Client: The target is a SET domain-containing protein-lysine N-methyltransferase. Which site does my minibinder cover?

Target: MKSNLIVIKKSIMHGKGAFAKTEIKEKTRIIEYIGKKVTKKRGDKIYLEQVKKAEKEGIPVTTYLFSVSKKYDIDGDVSWNSAKYINHSCNPNCEVVNEDGHIWIISKEDIKKGEEITYDYGFPLINYKDHKCRCGSESCMGYILSKRSRKWLEKRLTKRK

Starting binder: QGYLKVYPGMETPEQRKVSNLIMVREIVKDGFQDEEDYEEAERLREEAIELEKRIKNGDYFVQ

Backbone model:
């Protein structure tokens, strides 16, 4: 799916990114995250293959899987899913909402023309060092981590000192 | 250790359970610095038990 609200171009943060074509008002449905519906088991296999590829090539793991229900993931690694280019930020301007199996990227605030579209990927603590983050936010710890995990880790590291 | 599948945008009960157990492991490794550590470890363990029940019941989302 393409959206009239975004353009894909090179990002300082990571590879390609999605940028606002025009001003986007708060609470706007920007784009749906779409792809091939796959079972959880098939999604596990896809993810394992991506981990093995990343290890072999010495690069970060990249995944486009989205959990949508008890039984299914969406594999968003398809040419018709422009939402796959939306990067993570530790202080994002968008959020993700699951509306009955439809994953929408929705603005949390007014977004100016030319501003990069971002959301919190919500990654857990497991293997977090495999997912470096260069978003530049003051709260960023250098890794893609959910807000919960990032806050816990920050507090833990401070306590150890 | 094995890999847990990660998802952009939404934490599953399995992901949260695993994160809680990792948090407990780190607190234990540090040696329980104070009463807050003990209380946090128990809360994280209790939530992990509840999340395991949700996983067995087929629930895959945490809000």
């Amino acid at each position: 799916m393409k959206s009239n609200l975004i353009v894909i171009k090179k990002s300082i943060m990571h590879g390609k990114g999605a940028f606002a074509k025009t001003e986007i008002k708060e609470k706007t449905r920007i784009i749906e995250y779409i792809g091939k519906k796959v079972t959880k088991k098939r999604g596990d296999k896809i993810y394992l293959e991506q981990v093995k590829k990343a290890e072999k090539e010495g690069i970060p793991v990249t995944t486009y899987l989205f959990s949508v229900s008890k039984k299914y993931d969406i594999d968003g690694d398809v040419s018709w899913n422009s939402a796959k280019y939306i990067n993570h930020s530790c202080n994002p301007n968008c959020e993700v909402v699951n509306e009955d199996g439809h994953i929408w990227i929705i603005s949390k605030e007014d977004i100016k023309k030319g501003e990069e579209i971002t959301y919190d990927y919500g990654f857990p603590l497991i293997n977090y060092k495999d997912h470096k983050c260069r978003c530049g936010s003051e709260s960023c710890m250098g890794y893609i981590l959910s807000k919960r995990s990032r806050k816990w880790l920050e507090k833990r590291l401070t306590k150890r000192k | 250790q094995g890999y847990l599948k990660v998802y952009p945008g939404m934490e599953t009960p399995e992901q949260r359970k695993v994160s809680n157990l990792i948090m407990v492991r780190e607190i234990v490794k540090d040696g329980f610095q104070d009463e807050e550590d003990y209380e946090e470890a128990e809360r994280l363990r209790e939530e992990a038990i509840e999340l395991e029940k949700r996983i067995k019941n087929g629930d895959y989302f945490v809000q």

Consultant: It covers a basic helix of the target, from Arg148 to Arg160, the largely hydrophobic loop from Tyr121 to Ile126, and a patch around Asp44 and Leu65. All structures and outcomes here are computed, and no experiment supports them.

Client: Start with Gly2Asn + Val18Ile + Glu26Pro in the binder. Gly2 grazes the target's Ile126, Val18 has no stable contact, and helical Glu26 meets the target's Trp152 and Arg160.

Consultant: The modelled interface deteriorates sharply, leaving no reliable pose. Proline could disrupt the helix and cannot keep the Arg160 salt bridge, but the three swaps are not separated.

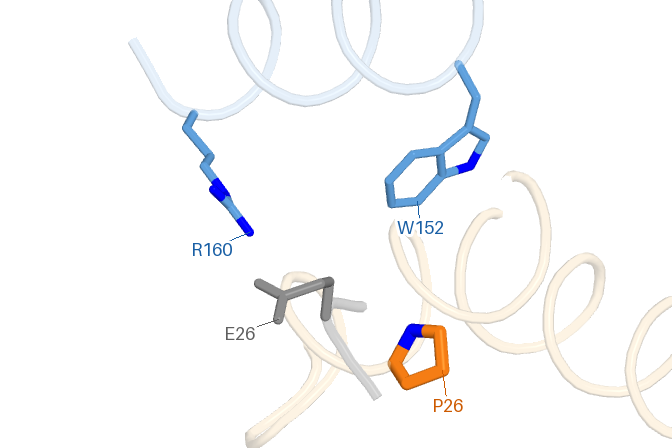
Glu26Pro overlaid on the earlier pose near Trp152 and Arg160, with the old side chain gray, the new one orange and target residues blue. In every panel, a dashed line is a polar contact in that particular model; the text counts only contacts that most of the models share.

Client: What about Ile27Val? Ile27, in the first helix, rests against the target's Trp152 and Arg156.

Consultant: Predicted affinity is lower. Valine holds neither contact, probably because it is one carbon too short.

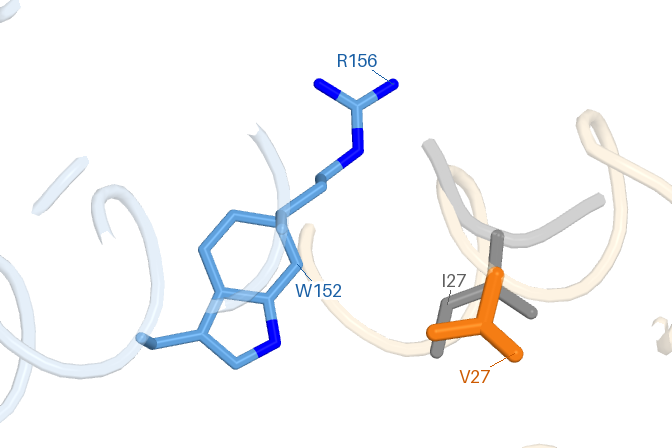
Ile27Val beside the target's Trp152 and Arg156.

Client: And Asp37Asn? This second-helix aspartate forms salt bridges with the target's Arg156 and Lys159.

Consultant: Predicted affinity is much lower, and the binder has no dependable placement. Asparagine is similar in size but neutral, so the charge appears to be what matters.

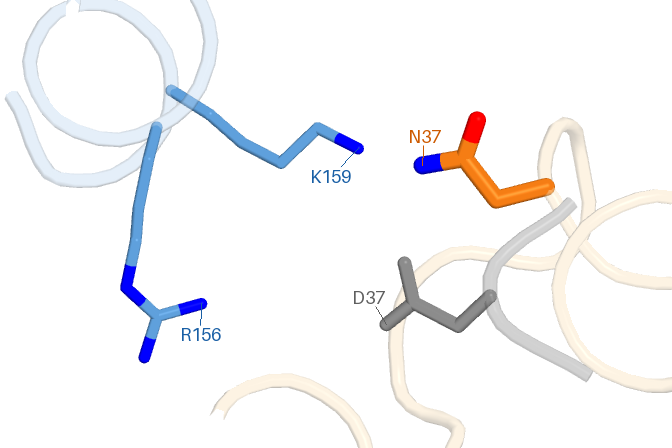
Asp37Asn with the target's Arg156 and Lys159.

Client: Val6, in the opening loop, just brushes the target's Phe123. What does Val6Ile do?

Consultant: The modelled interface improves, making this the baseline, the design that further swaps build on. Ile6 packs against the target's Phe123 and Pro124, so the extra carbon seems to fill a hydrophobic gap. Binder Tyr7 also gains a hydrogen bond to the target's Lys40.

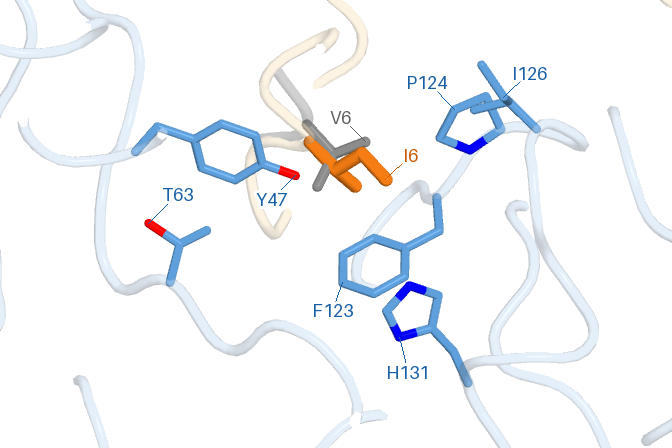
Val6Ile near the target's Phe123 and Pro124.

Client: Next is Lys5Glu + Arg16Val + Ile27Thr. On the target, Lys5 pairs with Asp44 and Asp73, Arg16 lies against Arg148, and Ile27 contacts Trp152 and Arg156.

Consultant: Together they leave predicted affinity far lower. Glu5 puts a negative charge beside the target's Asp44, while Val16 and Thr27 make only glancing contact. Repulsion and lost packing may both contribute.

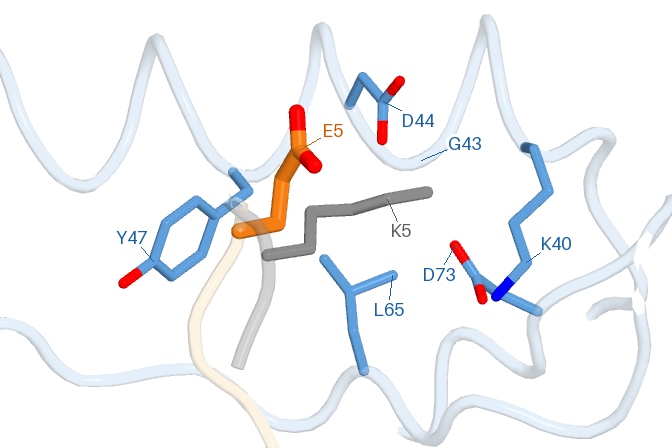
Lys5Glu near the target's Asp44, Tyr47 and Asp73.

Client: How does Lys5Leu fare? Besides its salt bridges, that loop lysine leans on the target's Tyr47.

Consultant: The modelled interface deteriorates. Leucine packs against the target's Asp44, Tyr47 and Leu48, but both salt bridges are gone. As with glutamate, the missing positive charge is a likely cause.

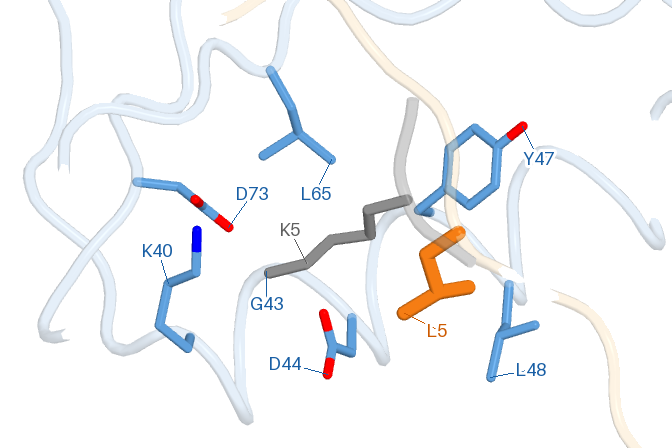
Lys5Leu among the target's Asp44, Tyr47, Leu48 and Asp73.

Client: What of Gly58Glu, in the closing loop, where glycine hardly reaches the target's Lys70?

Consultant: Predicted affinity is essentially unchanged, and the baseline stays. Glutamate is just as marginal, forming no salt bridge.

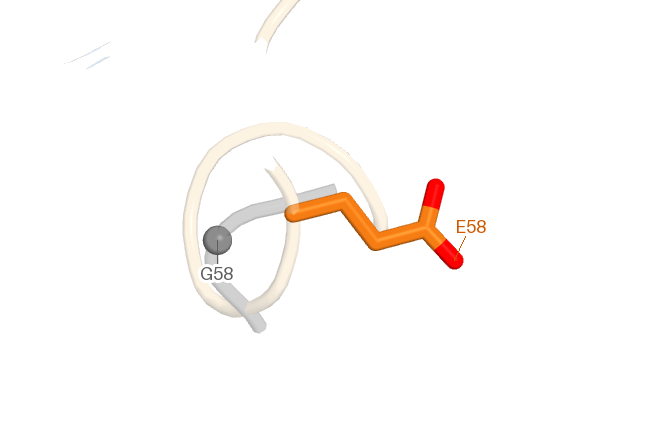
Gly58Glu with the old binder overlaid on the new pose, and no target residue close enough to draw.

Client: Ser19, in the first helix, lightly touches the target's Pro124, Leu125, Arg148 and Ser149. What happens with Ser19Tyr?

Consultant: There is a severe deterioration in the modelled interface, with no trustworthy pose. The ring is probably too bulky for a space hemmed in by the target's loop and helix.

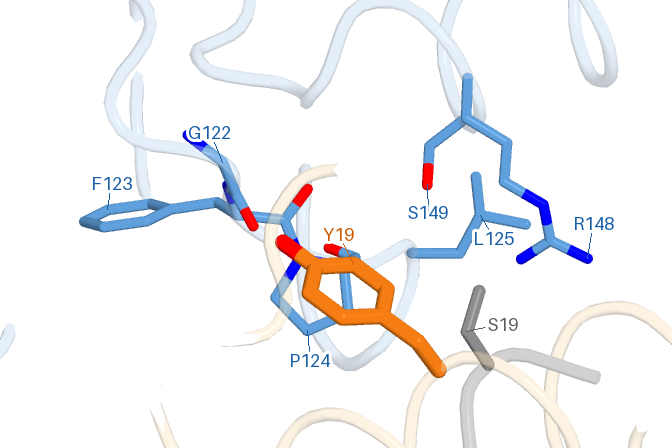
Ser19Tyr overlaid on the earlier pose, near the target's Pro124, Leu125, Arg148 and Ser149.

Client: And Val18Ser next door? In the baseline, Val18 sits against the target's Ile126.

Consultant: The modelled interface holds about steady, so the swap is not kept. Serine only skims Ile126, suggesting that this contact adds little.

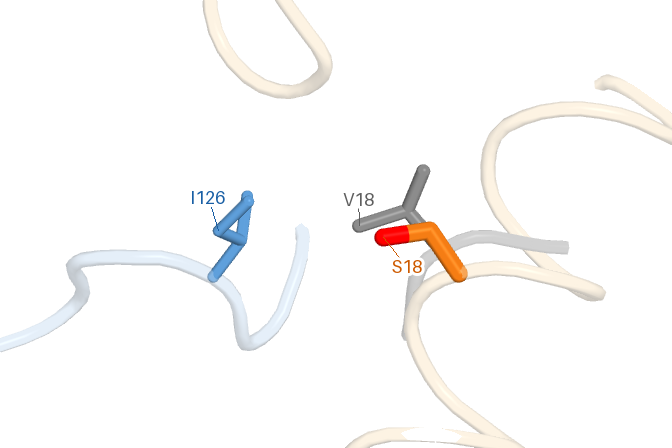
Val18Ser beside the target's Ile126.

Client: Consider Ile6Tyr + Val18Ile + Leu44Asp. On the target, Ile6 contacts Phe123 and Pro124, Val18 meets Ile126, and second-helix Leu44 grazes Arg148 and Trp152.

Consultant: Predicted affinity ends up much lower, and no convincing pose emerges. Tyrosine might crowd the target's loop, or aspartate might destabilize the binder's helix. No single swap can be blamed.

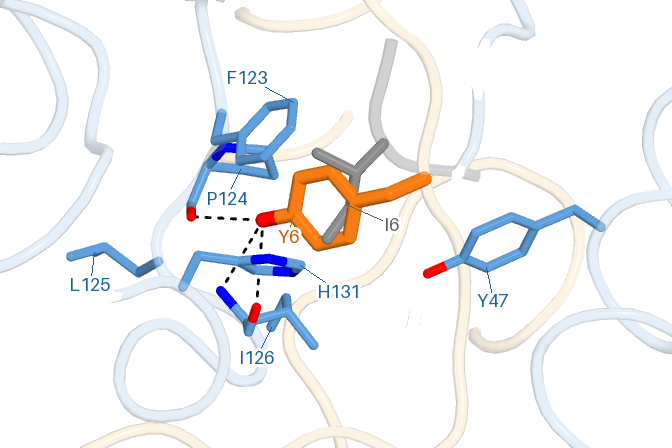
Ile6Tyr near the target's Phe123 and Pro124.

Client: What about Arg16Glu? Arg16, in the first helix, packs against the target's Arg148, positive beside positive.

Consultant: The modelled interface deteriorates badly. Despite its opposite charge, glutamate scarcely contacts Arg148, much like valine earlier. Arginine's long side chain may supply packing that outweighs the repulsion, though the contacts don't fully explain so large a loss.

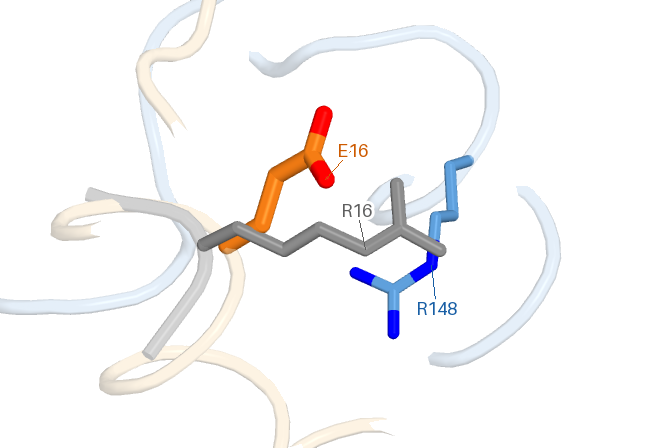
Arg16Glu facing the target's Arg148.

Client: Now Ser19Asp, again replacing the serine loosely set between the target's loop and helix?

Consultant: Predicted affinity is higher, and this becomes the baseline, with Ile6 retained. Asp19 packs against the target's Pro124 and Leu125, and hydrogen-bonds to the Leu125 backbone and Ser149. A compact acceptor seems to reach partners that serine misses, without tyrosine's bulk.

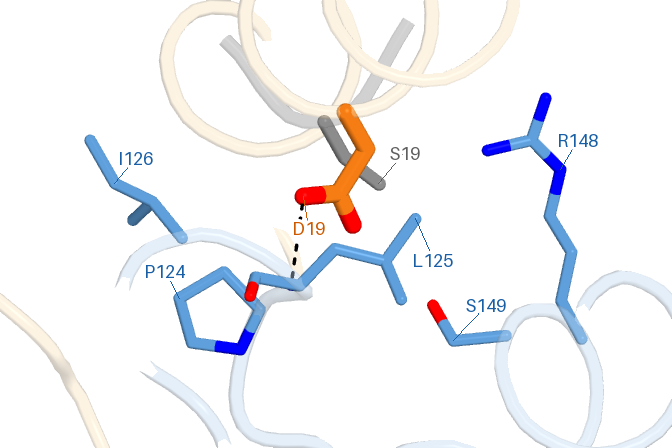
Ser19Asp among the target's Pro124, Leu125 and Ser149.

Client: Then Pro8Lys + Pro13Val + Gln33Ile. Loop residue Pro8 contacts the target's Thr63, Phe66, Tyr121 and Phe123. Helical Pro13 has no lasting partner, and loop residue Gln33 brushes the target's Arg156 and Lys159.

Consultant: The modelled interface improves, and all three join the baseline. Lys8 makes backbone-to-backbone hydrogen bonds with the target's Leu65 and Ser67, plausibly helped by the amide hydrogen that proline lacks. Ile33 lies against the target's Lys159 and Arg160, while Val13 still has no partner. The credit cannot be divided among them.

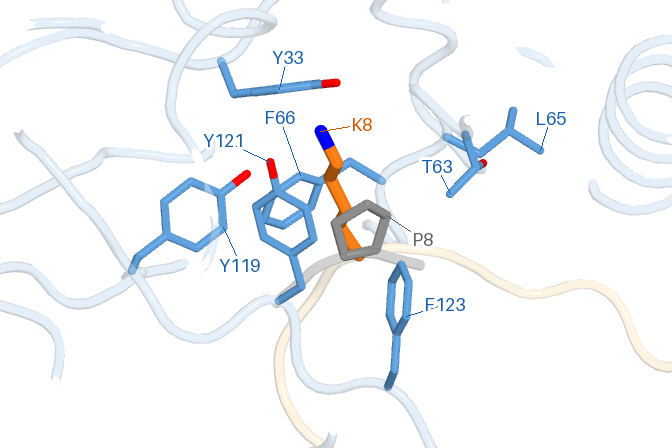
Pro8Lys near the target's Leu65, Phe66 and Tyr121.

Client: What does Phe61Tyr change? This ring in the closing loop rests on the target's Val68.

Consultant: Predicted affinity stays about level, as does the choice of baseline. Tyrosine hydrogen-bonds to the target's Asn98 and Val68 backbone, but binder Tyr60 loses its bond to the target's Ser67. The changes may cancel.

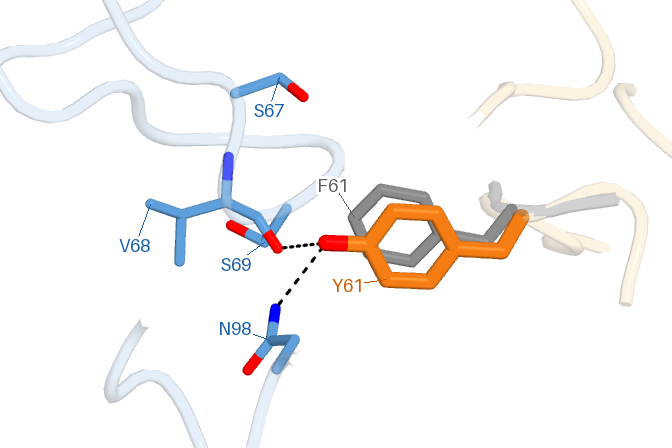
Phe61Tyr beside the target's Val68 and Asn98.

Client: And Glu11Asp + Glu26Leu + Ile33Val? On the target, loop residue Glu11 grazes Arg148, Glu26 meets Trp152 and Arg160, and Ile33 contacts Lys159 and Arg160.

Consultant: A steep deterioration of the modelled interface leaves no credible pose. Leucine, like proline before it, cannot form the Arg160 salt bridge. That is a plausible cause, but Glu26 is never swapped alone.

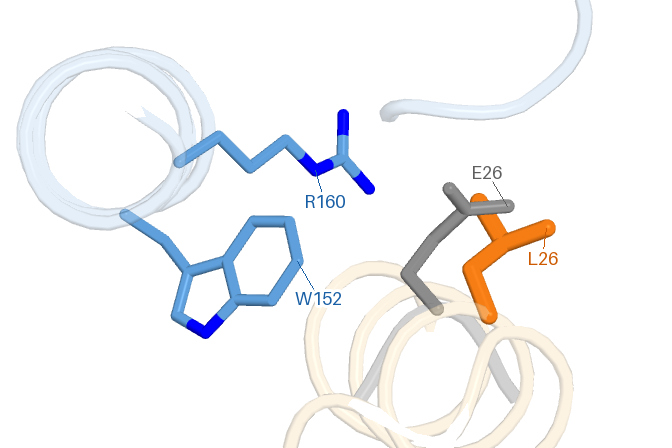
Glu26Leu overlaid on the earlier pose, near the target's Trp152 and Arg160.

Client: What about Ile6Val + Met10Glu + Val13Leu? Ile6 now nestles among the target's Tyr47, Phe123, Pro124 and His131, loop residue Met10 touches the target's Asn98, and Val13 has no contact.

Consultant: Predicted affinity is far lower, and the pose is unresolved. Returning to valine probably costs packing, but the starting binder tolerates it, so the other swaps may contribute.

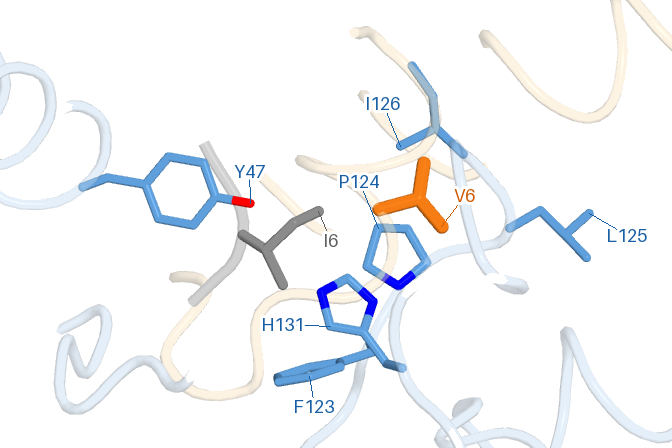
Ile6Val overlaid on the earlier pose, among the target's Tyr47, Phe123, Pro124 and His131.

Client: Which design is best overall?

Consultant: The one carrying Val6Ile + Pro8Lys + Pro13Val + Ser19Asp + Gln33Ile. Its modelled interface is confident, and predicted affinity is much higher than at the start.

Final binder: QGYLKIYKGMETVEQRKVDNLIMVREIVKDGFIDEEDYEEAERLREEAIELEKRIKNGDYFVQ

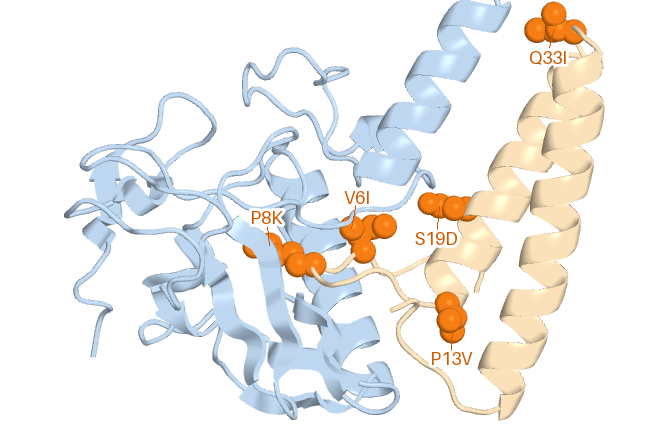
The final complex, with the target pale blue, the binder pale orange and side chains that differ from the start as orange spheres.

Client: So what does this target want from a binder?

Consultant: The predictions favor acidic residues along the target's basic helix, most clearly binder Asp37, with Glu26, Asp30, Asp34, Glu36 and Glu47 also forming salt bridges. The target's Asp44 and Asp73 call for a positive side chain at binder position 5. Isoleucine suits binder positions 6 and 27, and a compact hydrogen-bond acceptor suits 19. Lys8, Val13 and Ile33 are favored only as a set, while positions 18, 58 and 61 tolerate serine, glutamate and tyrosine respectively.

The models argue against neutralizing binder Lys5 or Asp37, shortening Ile27, putting a bulky ring at 19, or turning Arg16 acidic merely because it faces an arginine.